Researcher: Which surface of the target does this nanobody cover? The target is a GK1464-like domain-containing protein from Priestia.

Target sequence: MEYVKRETAISELTHHMDDILNKYNLQGVSVYEEEGEGNHYYLGYTVKKDDHVFMLNRPYIKDKDGKLAVEKQEWTVQGNEGETNGYTSLEDAFQKIDEIIH

Starting nanobody: QVQLQESGGGLVQPGGSLRLSCAASGFTNSDYSMYWVRQAPEKGLEWVSTISAKGDGTYYKDSVKGRFTVSRDNAKNTLYLQMNSLKPEDAAQYYCAKALLPNFRHIIVLGDQLYRGQGTQVTVSS

Modeller: It covers a stretch of beta sheet and the helical surface beside it. The binder's CDR3 loop pairs backbone to backbone with the target strand running from Gln27 to Glu34, while CDR2 reaches target Glu33. Numbering is sequential along each chain. All structures and binding effects here are computed, with no experimental test behind them. Each mutant is built on the best design so far, the template.

Researcher: Is L101Y predicted to strengthen or weaken binding?

Modeller: Predicted to weaken it greatly. Leu101 in CDR3 rests against target Thr46, Val53 and Met55 on the sheet. The mutant has no reliable modelled placement, so I can only infer that tyrosine is too bulky for this mostly hydrophobic patch.

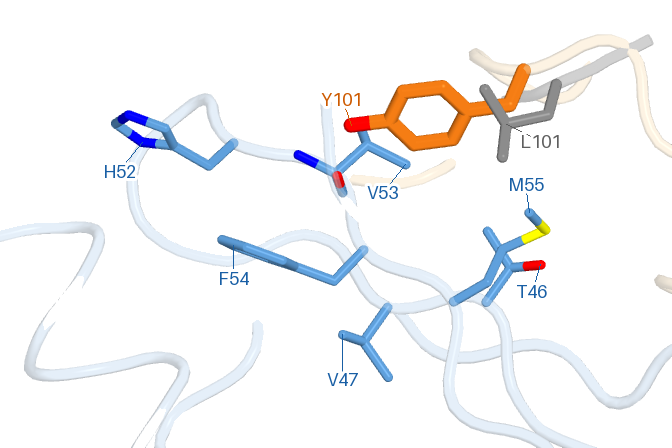
L101Y overlaid on the template's pose, with the old side chain gray, the new one orange, and target residues including Thr46, Val53 and Met55 blue. These views use one predicted model apiece and draw its polar contacts as dashes; the discussion ignores those that don't recur across predictions.

Researcher: How does F104K+I107E alter the interaction?

Modeller: The predicted interaction is sharply diminished. In CDR3, Phe104 lies against target Tyr32, Glu34 and Met55, and binder Ile107 against target Ile10, Val31 and Glu33. Burying charges in their place is probably costly, but the mutant's pose is uncertain and neither swap is isolated.

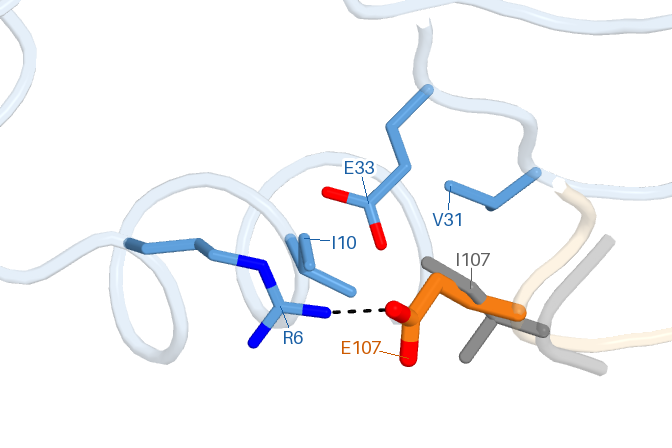
The I107E swap with target Arg6, Ile10, Val31 and Glu33.

Researcher: True or false: H106R changes binding very little.

Modeller: False; predicted binding deteriorates badly. His106 in CDR3 hydrogen-bonds to target Ser30 and touches target Thr46. A long, charged arginine may fit poorly against the sheet, though there is no dependable structure to show it.

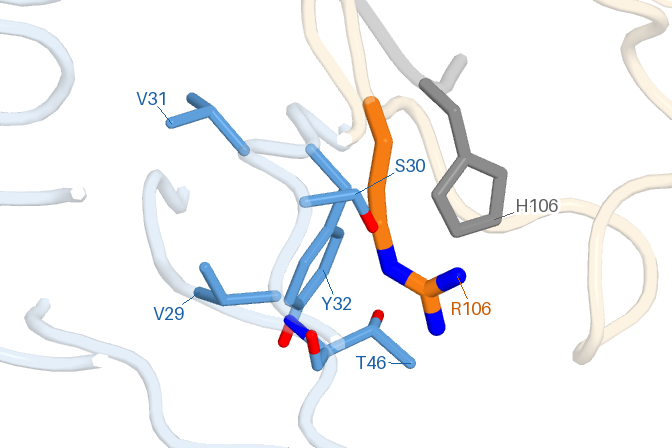
H106R overlaid on the template's pose, with target Ser30, Tyr32 and Thr46.

Researcher: Which binds more tightly, D112E+L114D or the template?

Modeller: The mutant, by a wide predicted margin, so it becomes the template. In CDR3, Glu112 keeps aspartate's backbone hydrogen bond to target Gln27 and adds packing there, plausibly through its extra length. Binder residue 114 has no persistent contact before or after. Binder His106 also trades its earlier contacts for a hydrogen bond to target Thr46. Either swap, or both, could be responsible.

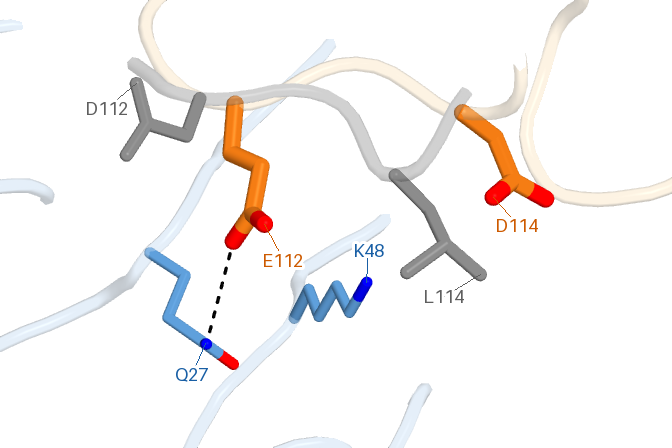
D112E+L114D with target Gln27 and Lys48.

Researcher: Quick check on L110M+E112N: gain, loss, or wash?

Modeller: A large predicted loss. Leu110 in CDR3 sits against target Met17, Asp18 and Leu21 on the helix and pairs with the backbone of target Val29, while binder Glu112 holds target Gln27. Flexible methionine and shorter, neutral asparagine might loosen this stretch, but the mutant cannot be placed well enough to tell.

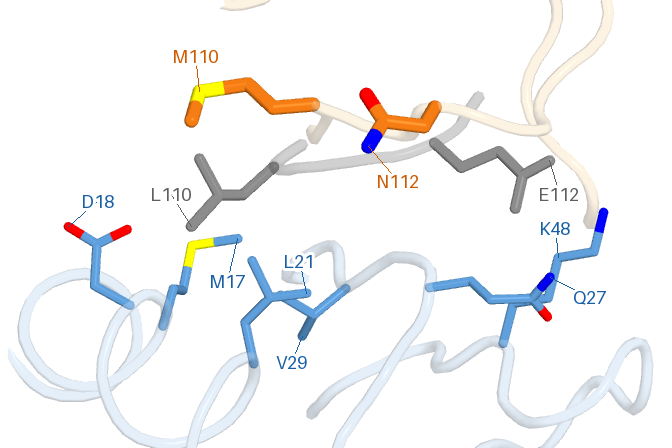
L110M+E112N overlaid on the template's pose, with target Met17, Asp18, Leu21 and Gln27.

Researcher: Does G111V make the association less stable?

Modeller: Yes, it is predicted to be much less stable. This CDR3 position only grazes target Gln27 and Gly28 with either residue, and binder Leu100 even gains contact with target Gly28 and Val47. The contacts don't explain the loss; perhaps the loop needs a backbone shape that glycine adopts more easily.

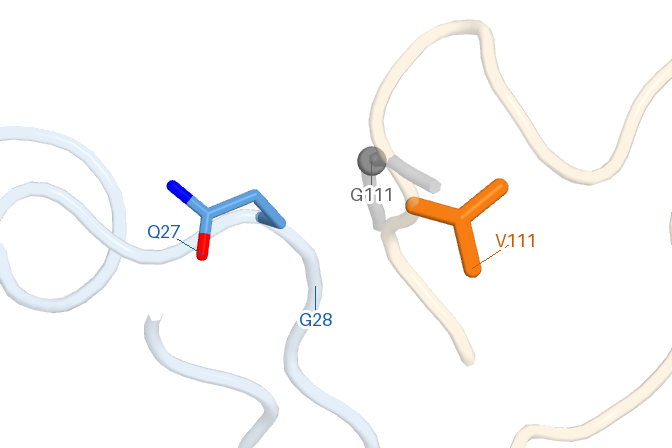
G111V with target Gln27 and Gly28.

Researcher: Should H106G+V109I strengthen or weaken binding?

Modeller: It is predicted to weaken it severely. Glycine removes the binder's His106 ring, which touches target Tyr32 and bonds to Thr46. Isoleucine enlarges CDR3's Val109, which leans on target Ser30. A gap or crowding could be at fault, but the mutant's placement is unresolved.

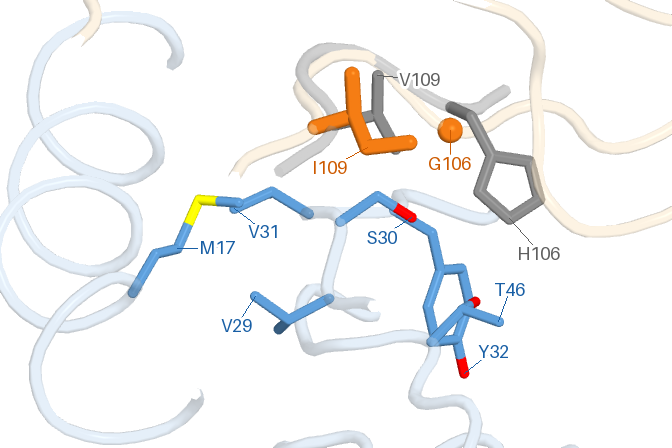
H106G+V109I with target Ser30, Tyr32 and Thr46.

Researcher: What does G111F do to the interaction?

Modeller: The modelled interaction is greatly diminished. Like glycine, phenylalanine hardly meets target Gln27 and Gly28. Binder His106 shifts its hydrogen bond from target Thr46 to Ser30, and binder Asp114 gains a salt bridge to target Lys48. Neither change clearly explains the loss, which again suggests a backbone need for glycine.

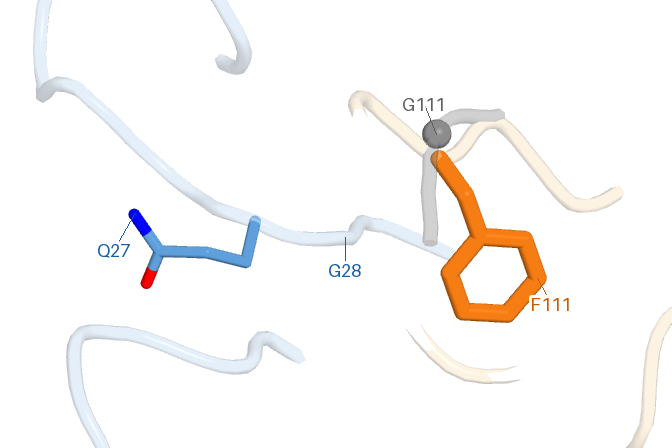
G111F with target Gln27 and Gly28.

Researcher: True or false: H106L makes little difference to binding.

Modeller: True, in the predictions, and the template stays. Leucine gives up histidine's contacts with target Tyr32 and Thr46 and settles against target Ser30. Target Lys48 loses binder Leu100 but forms a salt bridge with binder Asp114. Histidine's hydrogen bond therefore seems replaceable, perhaps with help from those other contacts.

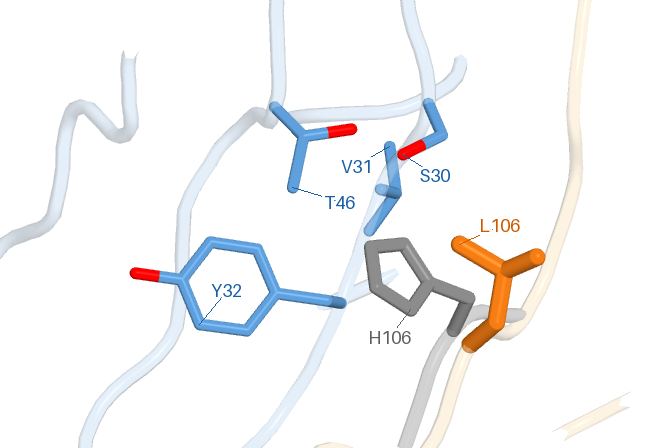
H106L with target Ser30, Val31, Tyr32 and Thr46.

Researcher: Between R105V and the template, which holds the target more tightly?

Modeller: The template is predicted to, by far. Arg105 in CDR3 engages target Glu33 through a backbone hydrogen bond, packing and a salt bridge. Valine keeps only the backbone bond, and binder Tyr59 loses its own hydrogen bond to that glutamate. A branched, nonpolar group probably makes a poor neighbour for the carboxylate.

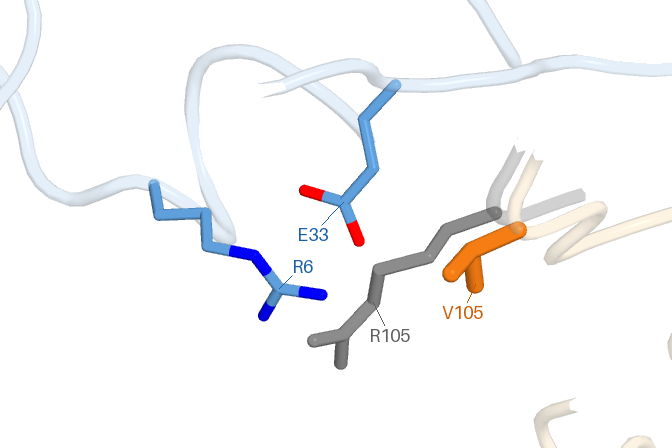
R105V with target Arg6 and Glu33.

Researcher: Is R105G a gain, a loss, or a wash?

Modeller: A predicted loss, though milder than with valine. Glycine likewise keeps the backbone bond to target Glu33 and forfeits the packing and salt bridge. Binder Tyr59 retains its hydrogen bond here, which may soften the cost.

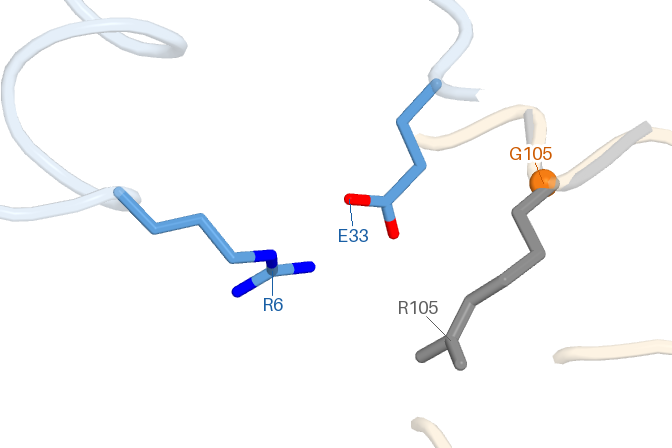
R105G with target Arg6 and Glu33.

Researcher: Does L101V destabilize the association?

Modeller: No, the predicted association becomes more stable, and this mutant is now the template. Valine still meets target Thr46 and Met55 but no longer reaches Val53. Losing a contact doesn't explain a gain, although the contrast with tyrosine suggests that a compact hydrophobic residue fits this patch more comfortably.

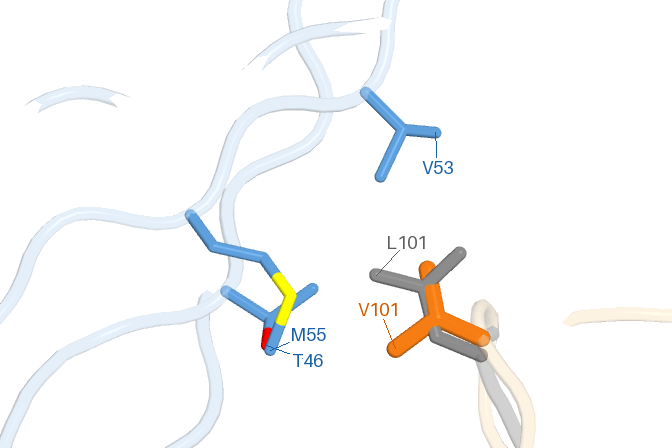
L101V with target Thr46, Val53 and Met55.

Researcher: Is R105F+L110V expected to strengthen or weaken binding?

Modeller: Expected to weaken it greatly. Binder Phe105 keeps the backbone bond and packing with target Glu33 but cannot form arginine's salt bridge. Binder Val110 keeps target Met17 and the backbone bond to Val29, yet loses leucine's packing against target Asp18, Leu21 and Val29. Lost polarity and shorter reach may both contribute.

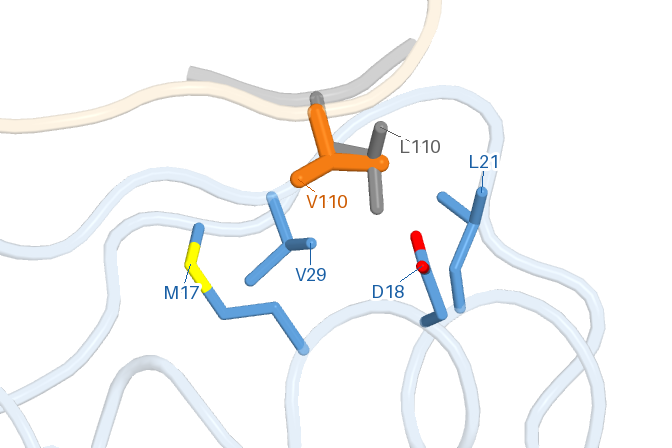
The L110V swap with target Met17, Asp18, Leu21 and Val29.

Researcher: How does Y59W affect the interaction?

Modeller: The computed interaction is much diminished. In this template, Tyr59 in CDR2 hydrogen-bonds to target Arg6 and Glu33, whereas tryptophan merely brushes the glutamate. The larger ring lacks tyrosine's hydroxyl, which is probably what suits this charged spot.

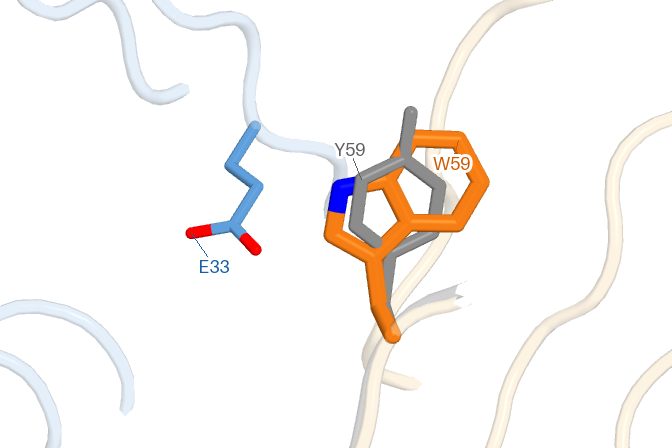
Y59W with target Glu33, the template overlaid on the mutant's pose.

Researcher: True or false: F104G+H106I leaves binding nearly unchanged.

Modeller: False; predicted binding falls steeply. Binder Phe104's packing against target Tyr32, Glu34 and Met55 goes, as does binder His106's hold on target Tyr32 and Thr46. Both replacements only skim the sheet, and binder Leu100 loses target Thr46. The sheet seems too thinly covered, though the two swaps cannot be separated.

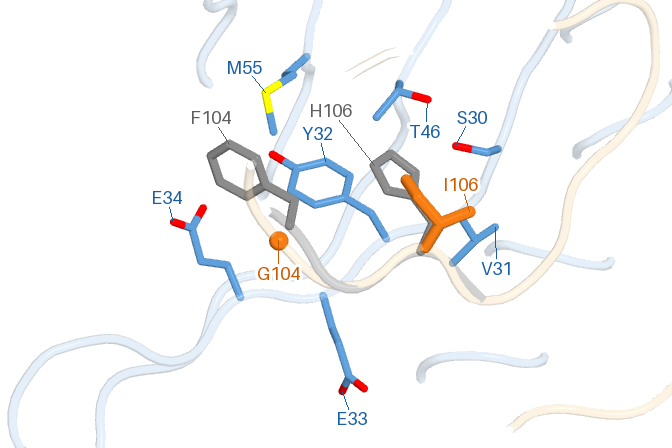
F104G+H106I with target Tyr32, Glu34, Thr46 and Met55.

Researcher: Compare R105N with the template: which binds more tightly?

Modeller: Neither; they look equivalent in the predictions, so arginine stays. Asparagine keeps the backbone bond and packing with target Glu33 and replaces the salt bridge with a hydrogen bond. Set beside valine and glycine, this suggests that a polar partner for the glutamate is enough, even without a positive charge.

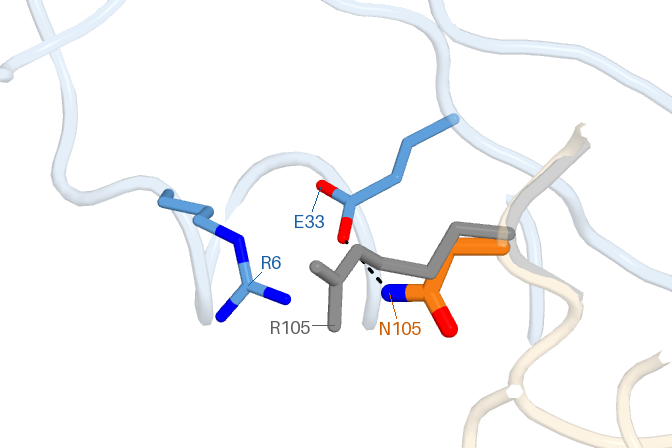
R105N with target Arg6 and Glu33.

Researcher: Gain, loss, or wash for F104L?

Modeller: A predicted gain, and the swap joins the template. Leucine preserves phenylalanine's contacts with target Tyr32 and Glu34 while letting go of Met55. An aromatic ring appears unnecessary here, but the contacts don't reveal why leucine does better.

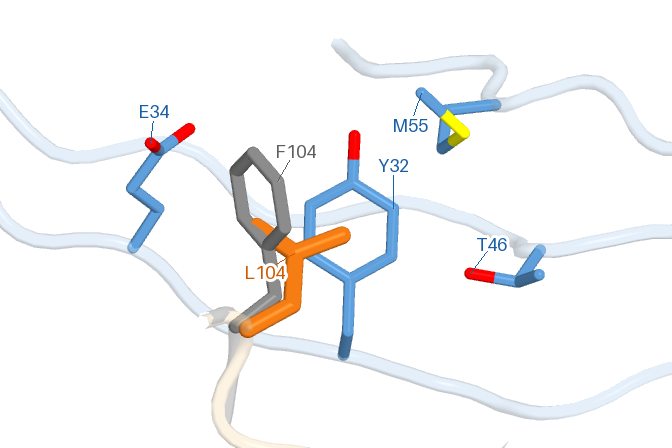
F104L with target Tyr32, Glu34, Thr46 and Met55.

Researcher: Does Y59R+L110R make the complex less stable?

Modeller: Yes, far less stable by prediction. Binder Arg59 exchanges the hydrogen bond to target Glu33 for a salt bridge to target Glu7. Binder Arg110 keeps target Met17 and the backbone bond to Val29, and turns packing on target Asp18 into a salt bridge. Meanwhile, binder Glu112 loses the salt bridge it makes to target Lys48 in the template. The new charge pairs apparently fail to repay what is lost.

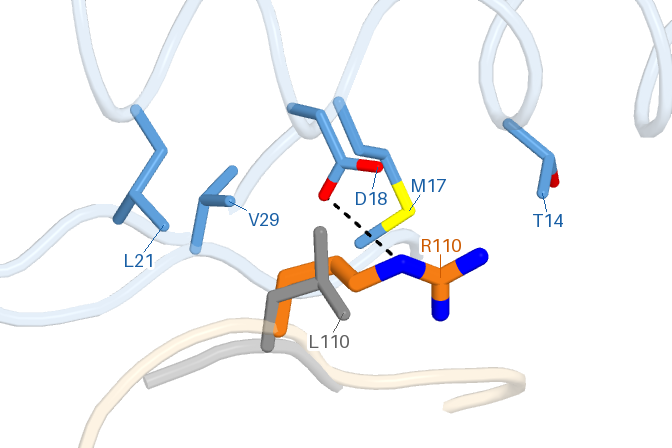
The L110R swap with target Met17, Asp18, Leu21 and Val29.

Researcher: Is G57R predicted to strengthen or weaken binding?

Modeller: Neither; predicted binding stays about the same, and the template is kept. Gly57 in CDR2 has no lasting target contact, while arginine brings a like charge near target Arg6. Binder Val101 and Leu104 pick up packing on target Thr46 and Met55, respectively, which might offset any repulsion.

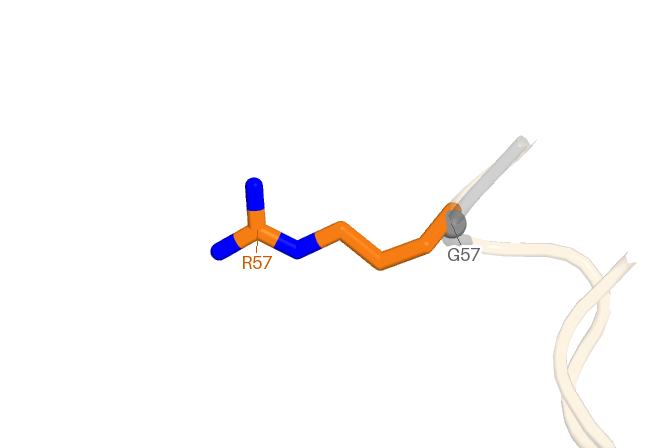
G57R, with no target residue near enough to be drawn.

Researcher: Which design comes out best overall?

Modeller: The one carrying L101V+F104L+D112E+L114D. It is predicted to bind far better than the starting nanobody, and its interface is modelled with confidence.

Its sequence: QVQLQESGGGLVQPGGSLRLSCAASGFTNSDYSMYWVRQAPEKGLEWVSTISAKGDGTYYKDSVKGRFTVSRDNAKNTLYLQMNSLKPEDAAQYYCAKALVPNLRHIIVLGEQDYRGQGTQVTVSS

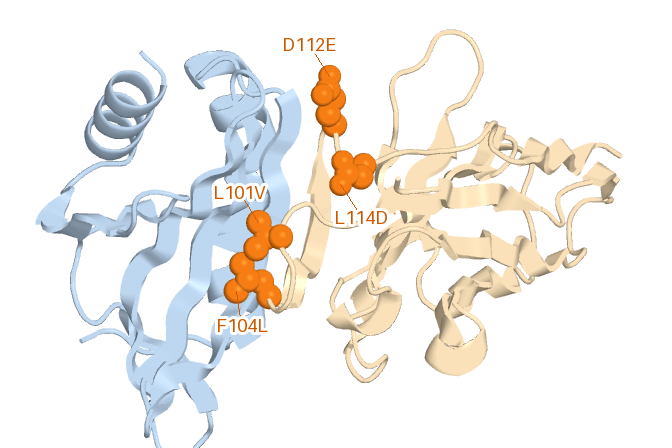
The whole final complex, with the target pale blue, the binder pale orange, and the side chains changed by L101V+F104L+D112E+L114D as orange spheres.

Researcher: So what does this target want from a binder?

Modeller: The predictions favor a CDR3 whose backbone pairs with target Gln27, Val29, Val31 and Glu33, with hydrophobic side chains on either side. Toward the helix, binder Ile107, Ile108 and Leu110 cover target Ile10, Thr14, Met17 and Asp18. Every mutant altering binder position 107 or 110 fares badly, although each carries another swap too.

Over the sheet, alongside binder Leu100, they favor modest aliphatic residues: valine at 101 and leucine at 104, with histidine or leucine at 106. Around target Glu33, they favor hydrogen-bond donors, namely binder Tyr59 and either arginine or asparagine at 105. Near target Gln27 and Lys48, they favor binder Gly111 together with Glu112 and Asp114, those last two supported as a pair.

They argue against tyrosine at binder position 101, arginine at 106, tryptophan at 59, valine or glycine at 105, and bulky residues at 111. More tentatively, they also disfavor replacing the binder's packing residues with glycine or with charges, even where a new salt bridge can form.